# Reading a minibinder's interface with glutathione S-transferase

The target was a bacterial glutathione S-transferase. Its site combined helices and loops, offering aromatic rings, alanines and methionines bordered by histidines and lysines.

Target sequence: MIKLTNTNRMSSNFLIVLEGRLEMIFYDGGAAPNARRVRVFLSEKNIDIPIKSIDIMKGDHKKDDYKKISPLSQVPALELDDGTFITESIAICRYIEELNPEPNLFGKNPKEIAQIEMWQRRLELLLMIPIASVFRHGHPAMAHLEEQVPEWSEANKPRVLKFFKWLNEQLEGKNFICLDRYTVADTTAFTCFEFAKWPKILIPDEFQNLKDYQQRLSERPSSKA

Starting binder, 63 residues with two helices: MSGITPEQLAETREEFEKELNEIIEEWRGKEDPGSPEAIAQLIEDLEELVTFYTFVLQAQAAQ

Backbone model:
Amino acid sequence: MIKLTNTNRMSSNFLIVLEGRLEMIFYDGGAAPNARRVRVFLSEKNIDIPIKSIDIMKGDHKKDDYKKISPLSQVPALELDDGTFITESIAICRYIEELNPEPNLFGKNPKEIAQIEMWQRRLELLLMIPIASVFRHGHPAMAHLEEQVPEWSEANKPRVLKFFKWLNEQLEGKNFICLDRYTVADTTAFTCFEFAKWPKILIPDEFQNLKDYQQRLSERPSSKA
Amino acid sequence: MSGITPEQLAETREEFEKELNEIIEEWRGKEDPGSPEAIAQLIEDLEELVTFYTFVLQAQAAQ
């Protein structure tokens, strides 16, 4: 039996591993926006889990080995203590919260759960995907990774800005995007704002509520995750 | 799926160098490049560039 230090911030069963596999393993994708989303979430939960970085430049991974973990060759991934693998960053976050309910980031009751999910889908479908479309289809460095359609990139720029304008209006009088407290929707919003910097889609100065919100998220310790 | 080819790496290096030079030229063109504000902006721009190209290289190798 391996003795592990108990932590007050984690659920009792799966962060203290007594047999076989000692812990969950987070396969971190480094700079990838979705990998960062999980790290920001873990920081907001005050959870430490072992991290295995996929450092491809050092040859620490093998393609066949990683495809067994992530069939679509995507990062991040979470290996559970029973050997099960979960991909998709929000699925990973949801699993972790089920094991570590506090601080609650996915909702405390049916109404909050639905509101947060509504905001998660708004952000993912109407902001993250358009940002990714601008970036993947328009940036020369992505030419090797994407069959680029430059017109699609250009078409998505105004969609991002239109959503920024709408979001600026929704943030009137609010400190957080969904509830009166930080939730996973704020994690997703932060991820979007950071990702938007890559195709250089900055929040316009006239969207003051949104600029203030972006600043508040950037001042949280999790922004450094 | 293949890792980074020499051609992909060379093209990625060229794009990185182009963006790096743009950051440097923007910084040098400021009224006071030595000011704390100008240096902070330069550092932020460089950190973002490194983050972005780290992602590009990781994504290429993961294919």

All structures and changes in binding were computed, not measured. Each variant was built on the running best, initially the starting binder.

## The central patch and its neighbours

Glu11Thr+Val56Phe replaced a glutamate hydrogen-bonded to target His144 and a valine resting on target Ala141. The variant was predicted to lose affinity and was dropped. No reliable pose emerged; phenylalanine may have crowded the alanine, but neither replacement was tested alone.

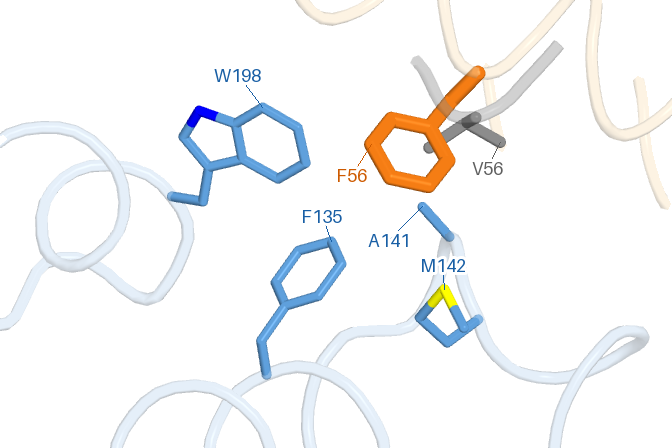
Val56Phe near target Ala141 and Met142, with the old side chain gray, the new one orange and target residues blue. Here and below, any dashes link polar atoms that lie close in one sampled model; the text counts only contacts that most of the models share.

Phe52Asn replaced a ring lying against target Phe135, His139, Ala141 and Trp198. Predicted affinity declined steeply from the running best, so phenylalanine stayed. The binder could not be placed confidently. A small polar amide probably covered this largely nonpolar patch poorly.

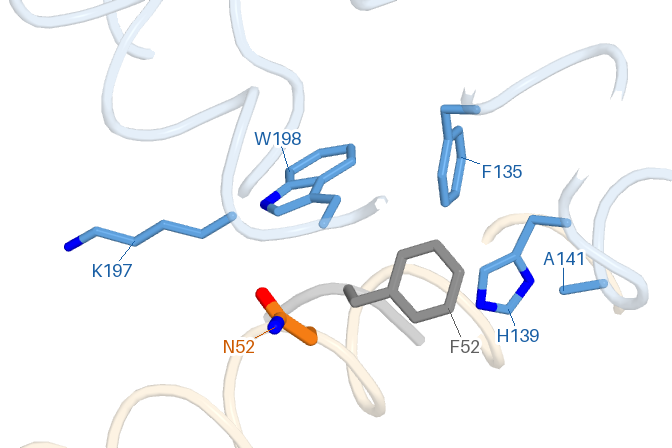
Phe52Asn among target Phe135, His139 and Trp198.

Gln60Leu changed a residue touching target Leu145. In this binder, it boosted predicted binding and was carried forward. Leucine kept that partner, plausibly as a better hydrophobic match, and binder Gln58 gained a hydrogen bond to the backbone of target Ala31.

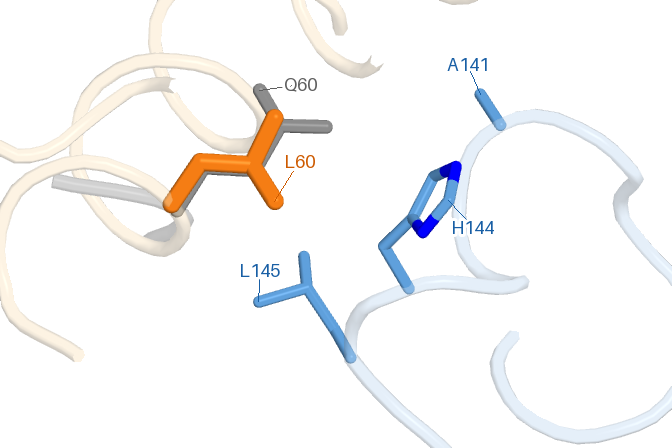
Gln60Leu beside target His144 and Leu145.

Thr51Phe+Ala59Gly altered a threonine grazing target Ala31 and Trp198 and an alanine against target Leu145. Relative to the running best, modelled binding deteriorated sharply, and the pair was discarded. Without a trustworthy pose, the cause remained open: phenylalanine might have been too bulky, or glycine might have loosened the helix.

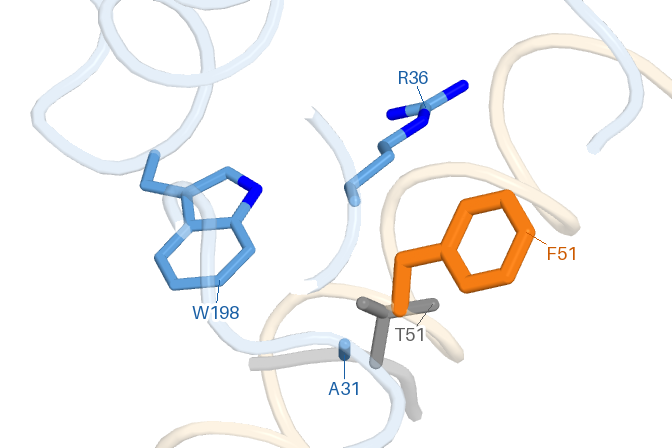
Thr51Phe near target Ala31, Arg36 and Trp198.

Thr54Trp+Gln58Thr replaced residues that met target Ala31, through packing and a backbone hydrogen bond respectively. Compared with the running best, this binder showed a loss of predicted affinity and was set aside. Tryptophan lay on target Met57 and threonine on target Ile56, while packing was lost between binder Glu11 and target His144 and between binder Phe55 and target Met142. The pair may have shifted the binder's seating.

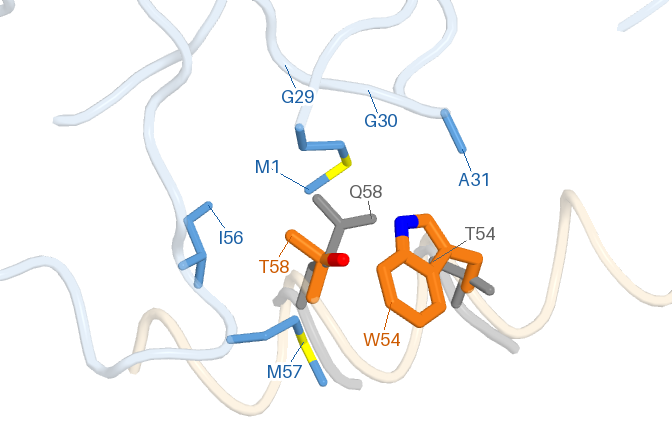
Thr54Trp+Gln58Thr near target Ala31, Ile56 and Met57.

Phe52Met exchanged the ring touching target Phe135, His139, Ala141 and Trp198. The variant was predicted to gain a great deal of affinity and became the running best. Methionine kept those partners except Ala141, so contacts alone did not explain the gain. A slimmer nonpolar chain may have fitted more comfortably among the target's rings.

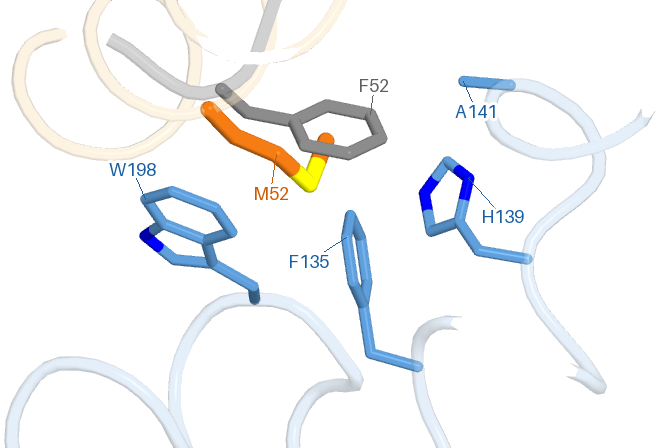
Phe52Met among target Phe135, His139, Ala141 and Trp198.

## Along the second helix

Gln58Glu changed a residue that touched target Ile56 and hydrogen-bonded to the backbone of target Ala31. Computed affinity made no real departure from the running best, and glutamine stayed. Both contacts survived, suggesting that charge mattered little here.

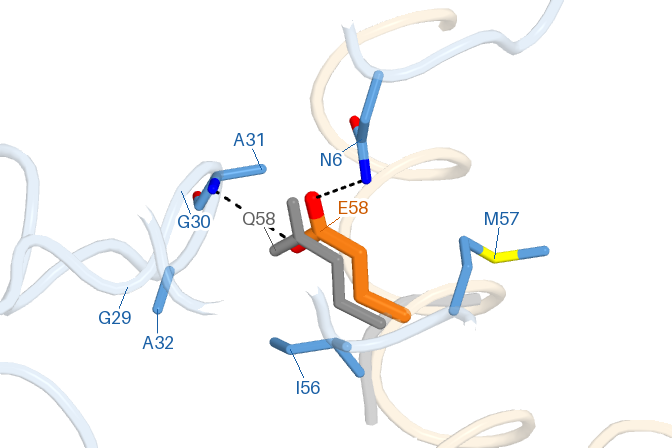
Gln58Glu near target Ala31 and Ile56.

Phe55Tyr added a hydroxyl to the ring nestled among target Ala31, Ala32, Phe135, Met142 and Trp198. It did not appreciably alter predicted binding and was not adopted. Tyrosine retained every partner, so the pocket apparently had room for the hydroxyl.

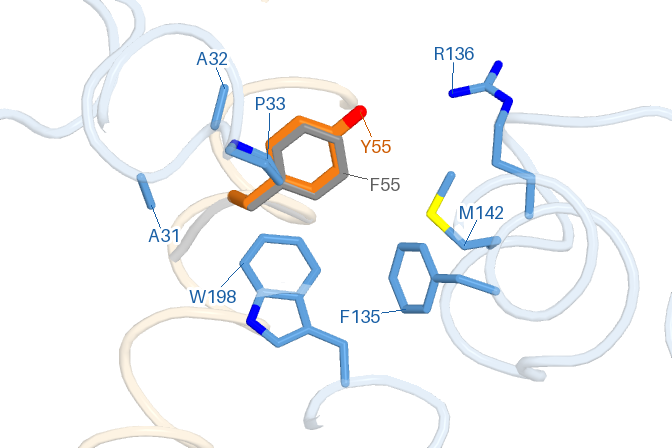
Phe55Tyr among target Ala31, Ala32, Phe135, Met142 and Trp198.

Val56Thr swapped a methyl for a hydroxyl on the residue against target Ala141. Relative to the running best, expected binding deteriorated, and valine remained. Threonine still touched the alanine, but binder Phe55 lost target Met142. Since valine and threonine have similar shapes, polarity on a nonpolar surface was the likely cost.

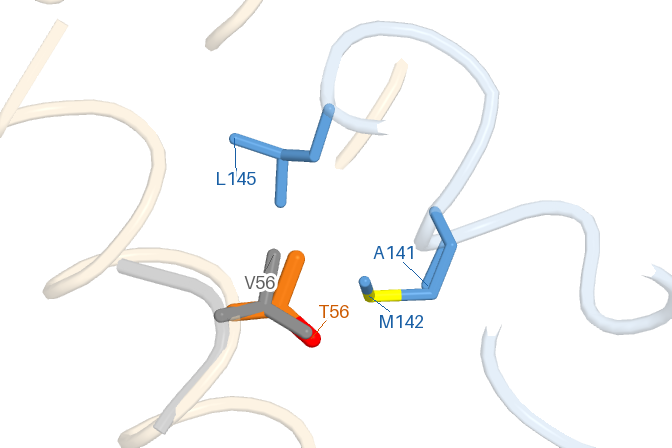
Val56Thr beside target Ala141, Met142 and Leu145.

Phe55Leu removed the ring spanning target Ala31, Ala32, Phe135, Met142 and Trp198. Compared with the running best, the variant showed a large loss of predicted affinity and was rejected. Leucine reached only target Ala32 and Trp198, and binder Gln58 lost its hydrogen bond. Given the tolerance for tyrosine, the pocket seemed to need an aromatic ring's reach.

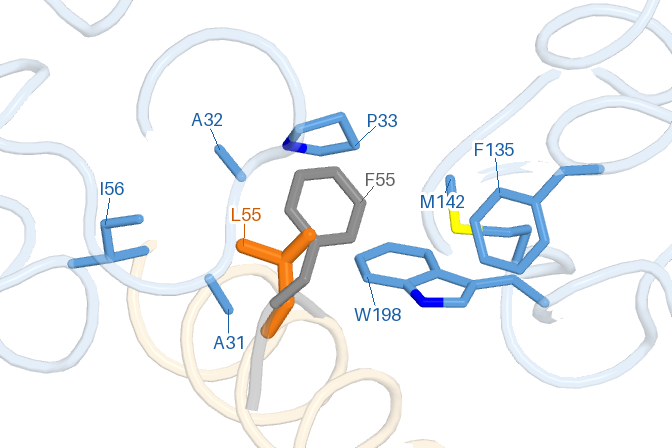
Phe55Leu near target Ala32, Phe135, Met142 and Trp198.

## The first helix and the charged rim

Glu15Leu+Glu48Thr replaced two glutamates. Binder Glu15 touched target Pro140, while binder Glu48 leaned on target Lys197, hydrogen-bonded to target Trp198 and sat near target Glu194. The variant was predicted to gain affinity, and both replacements were kept. Leucine covered target Pro140 and Ala141; threonine retained target Lys197 but lost the hydrogen bond. Better nonpolar packing, relief of repulsion from target Glu194, or both could have been responsible.

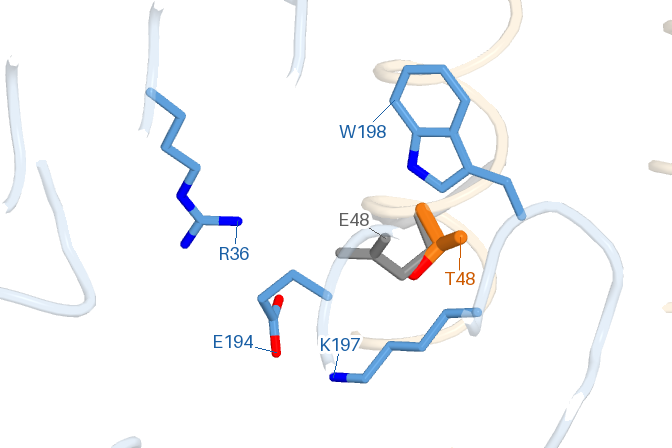
Glu48Thr near target Glu194, Lys197 and Trp198.

## The flanking loops and the aromatic patch

Gln58Glu was tried on this new background, where the glutamine rested on target Met57. Predicted affinity stayed level with the running best, which was retained. Glutamate hydrogen-bonded to the backbone of target Ala31 instead, apparently an even trade.

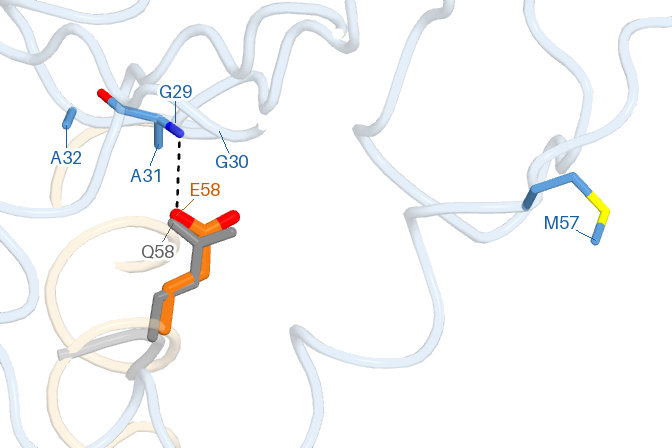
Gln58Glu near target Ala31 and Met57.

Ala62Gln lengthened a residue that only brushed target Lys63. In this binder, it left modelled binding essentially unaltered and was not kept. Glutamine packed against and hydrogen-bonded with target His61 and Lys62, but binder Gln63 lost its hydrogen bond to the backbone of target His144, perhaps offsetting those additions.

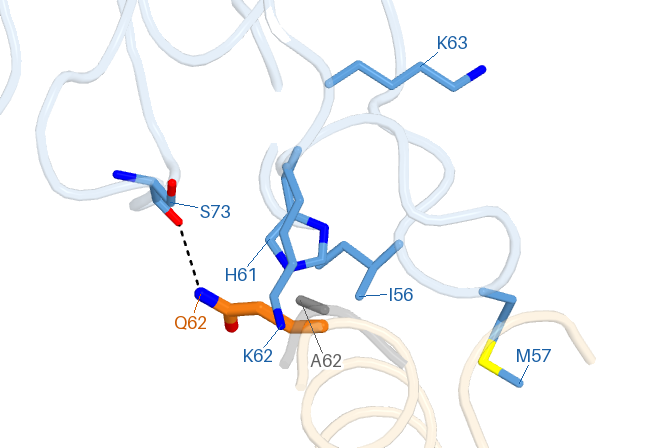
Ala62Gln beside target His61, Lys62 and Lys63.

Met52Leu changed the residue against target Phe135, His139 and Trp198. Relative to the running best, predicted binding persisted about unchanged, so methionine stayed. Leucine had the same partners, suggesting a preference for nonaromatic, nonpolar bulk with no special need for sulfur.

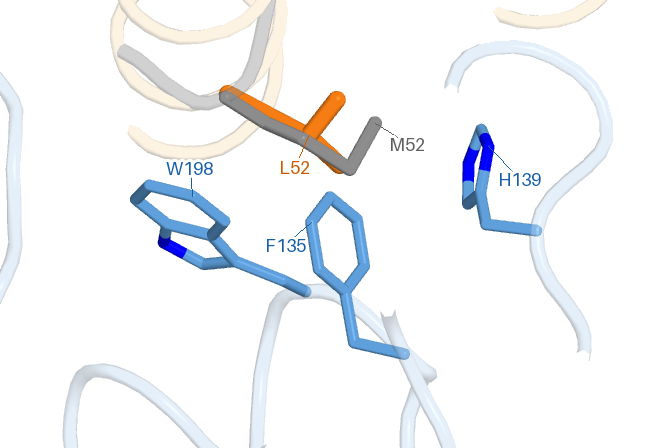
Met52Leu among target Phe135, His139 and Trp198.

## Around target His144

Gln8Tyr replaced a residue lying on target His144. Compared with the running best, this binder showed no clear change in computed affinity and was passed over. Tyrosine touched the same histidine, its ring apparently adding little.

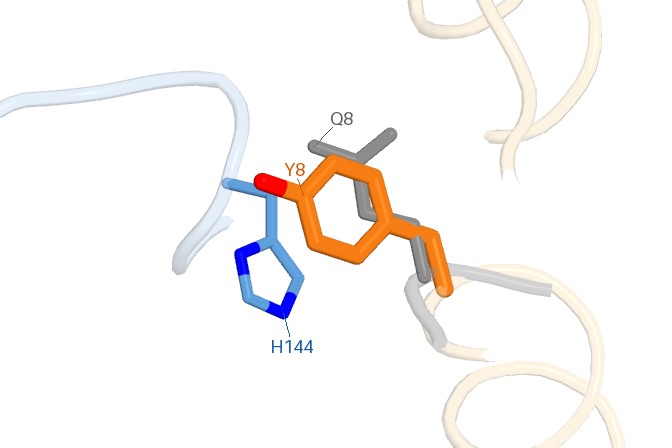
Gln8Tyr beside target His144.

Tyr53Gln+Gln63Phe replaced a tyrosine on target Ala141 and the terminal glutamine, which touched target Leu145 and hydrogen-bonded to the backbone of target His144. The variant was predicted to lose much affinity and was dropped. Binder Gln53 made no lasting contact, and binder Phe63 kept only the leucine contact. New interactions of binder Phe16, Glu44 and Gln58 with target Ala141, Lys197 and Ser11, respectively, did not compensate. The missing tyrosine packing or hydrogen bond could each have contributed.

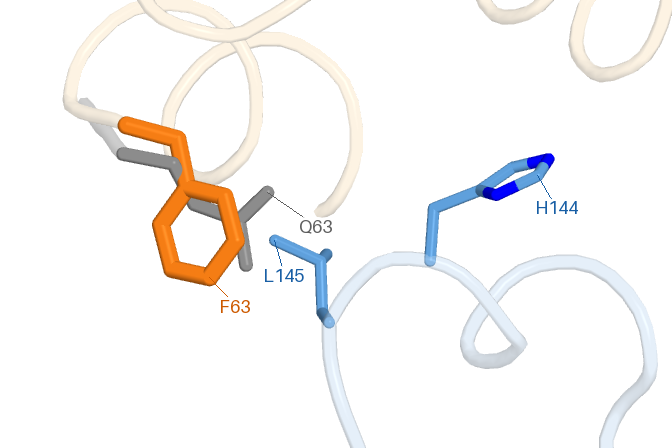
Gln63Phe beside target His144 and Leu145.

## Either side of the central patch

Gln58Leu made the residue against target Met57 nonpolar. Expected affinity hardly departed from the running best, and glutamine remained. Leucine merely grazed target Met10 and Ser11, reinforcing the impression that this position contributed little.

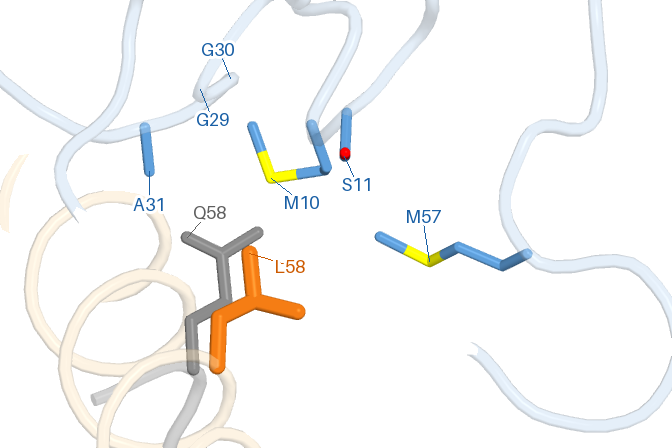
Gln58Leu near target Met10, Ser11 and Met57.

Glu11His replaced the glutamate hydrogen-bonded to target His144. It did not noticeably alter predicted binding and was not carried forward. Histidine rested on target His144 and hydrogen-bonded to the backbone of target Pro140, probably an exchange of comparable interactions.

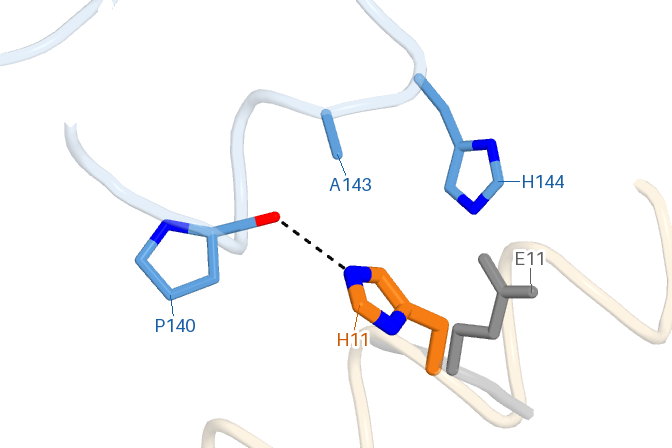
Glu11His near target Pro140 and His144.

## What the target wants from a binder

The overall best carried Glu15Leu+Glu48Thr+Phe52Met+Gln60Leu and was predicted to bind far better than the start, with a confidently modelled interface.

Final sequence: MSGITPEQLAETRELFEKELNEIIEEWRGKEDPGSPEAIAQLIEDLETLVTMYTFVLQALAAQ

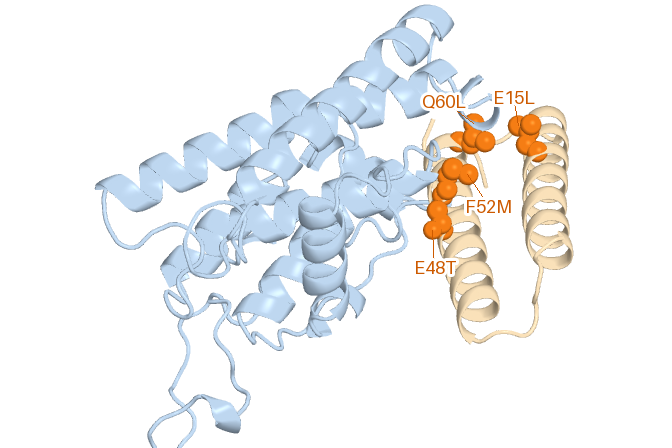
The final complex, with the target pale blue, the binder pale orange and side chains differing from the start as orange spheres.

The predictions favored a hydrophobic centre built on binder positions 52 and 55. Both faced target Phe135 and Trp198, yet their needs differed: methionine or leucine suited 52, whereas 55 called for phenylalanine or tyrosine. Nearby, they favored valine at 56 against target Ala141 and leucine at 60 against target Leu145. Leucine at 15 and uncharged threonine at 48 helped as a pair. Binder positions 8, 11, 58 and 62 tolerated the single replacements tried, without predicted benefit.

The predictions argued against small polar residues at binder positions 52 and 56, phenylalanine at 52, and losing the ring at 55. They also suggested caution with large aromatics at 51, 54, 56 and 63, although each was tested only alongside another replacement.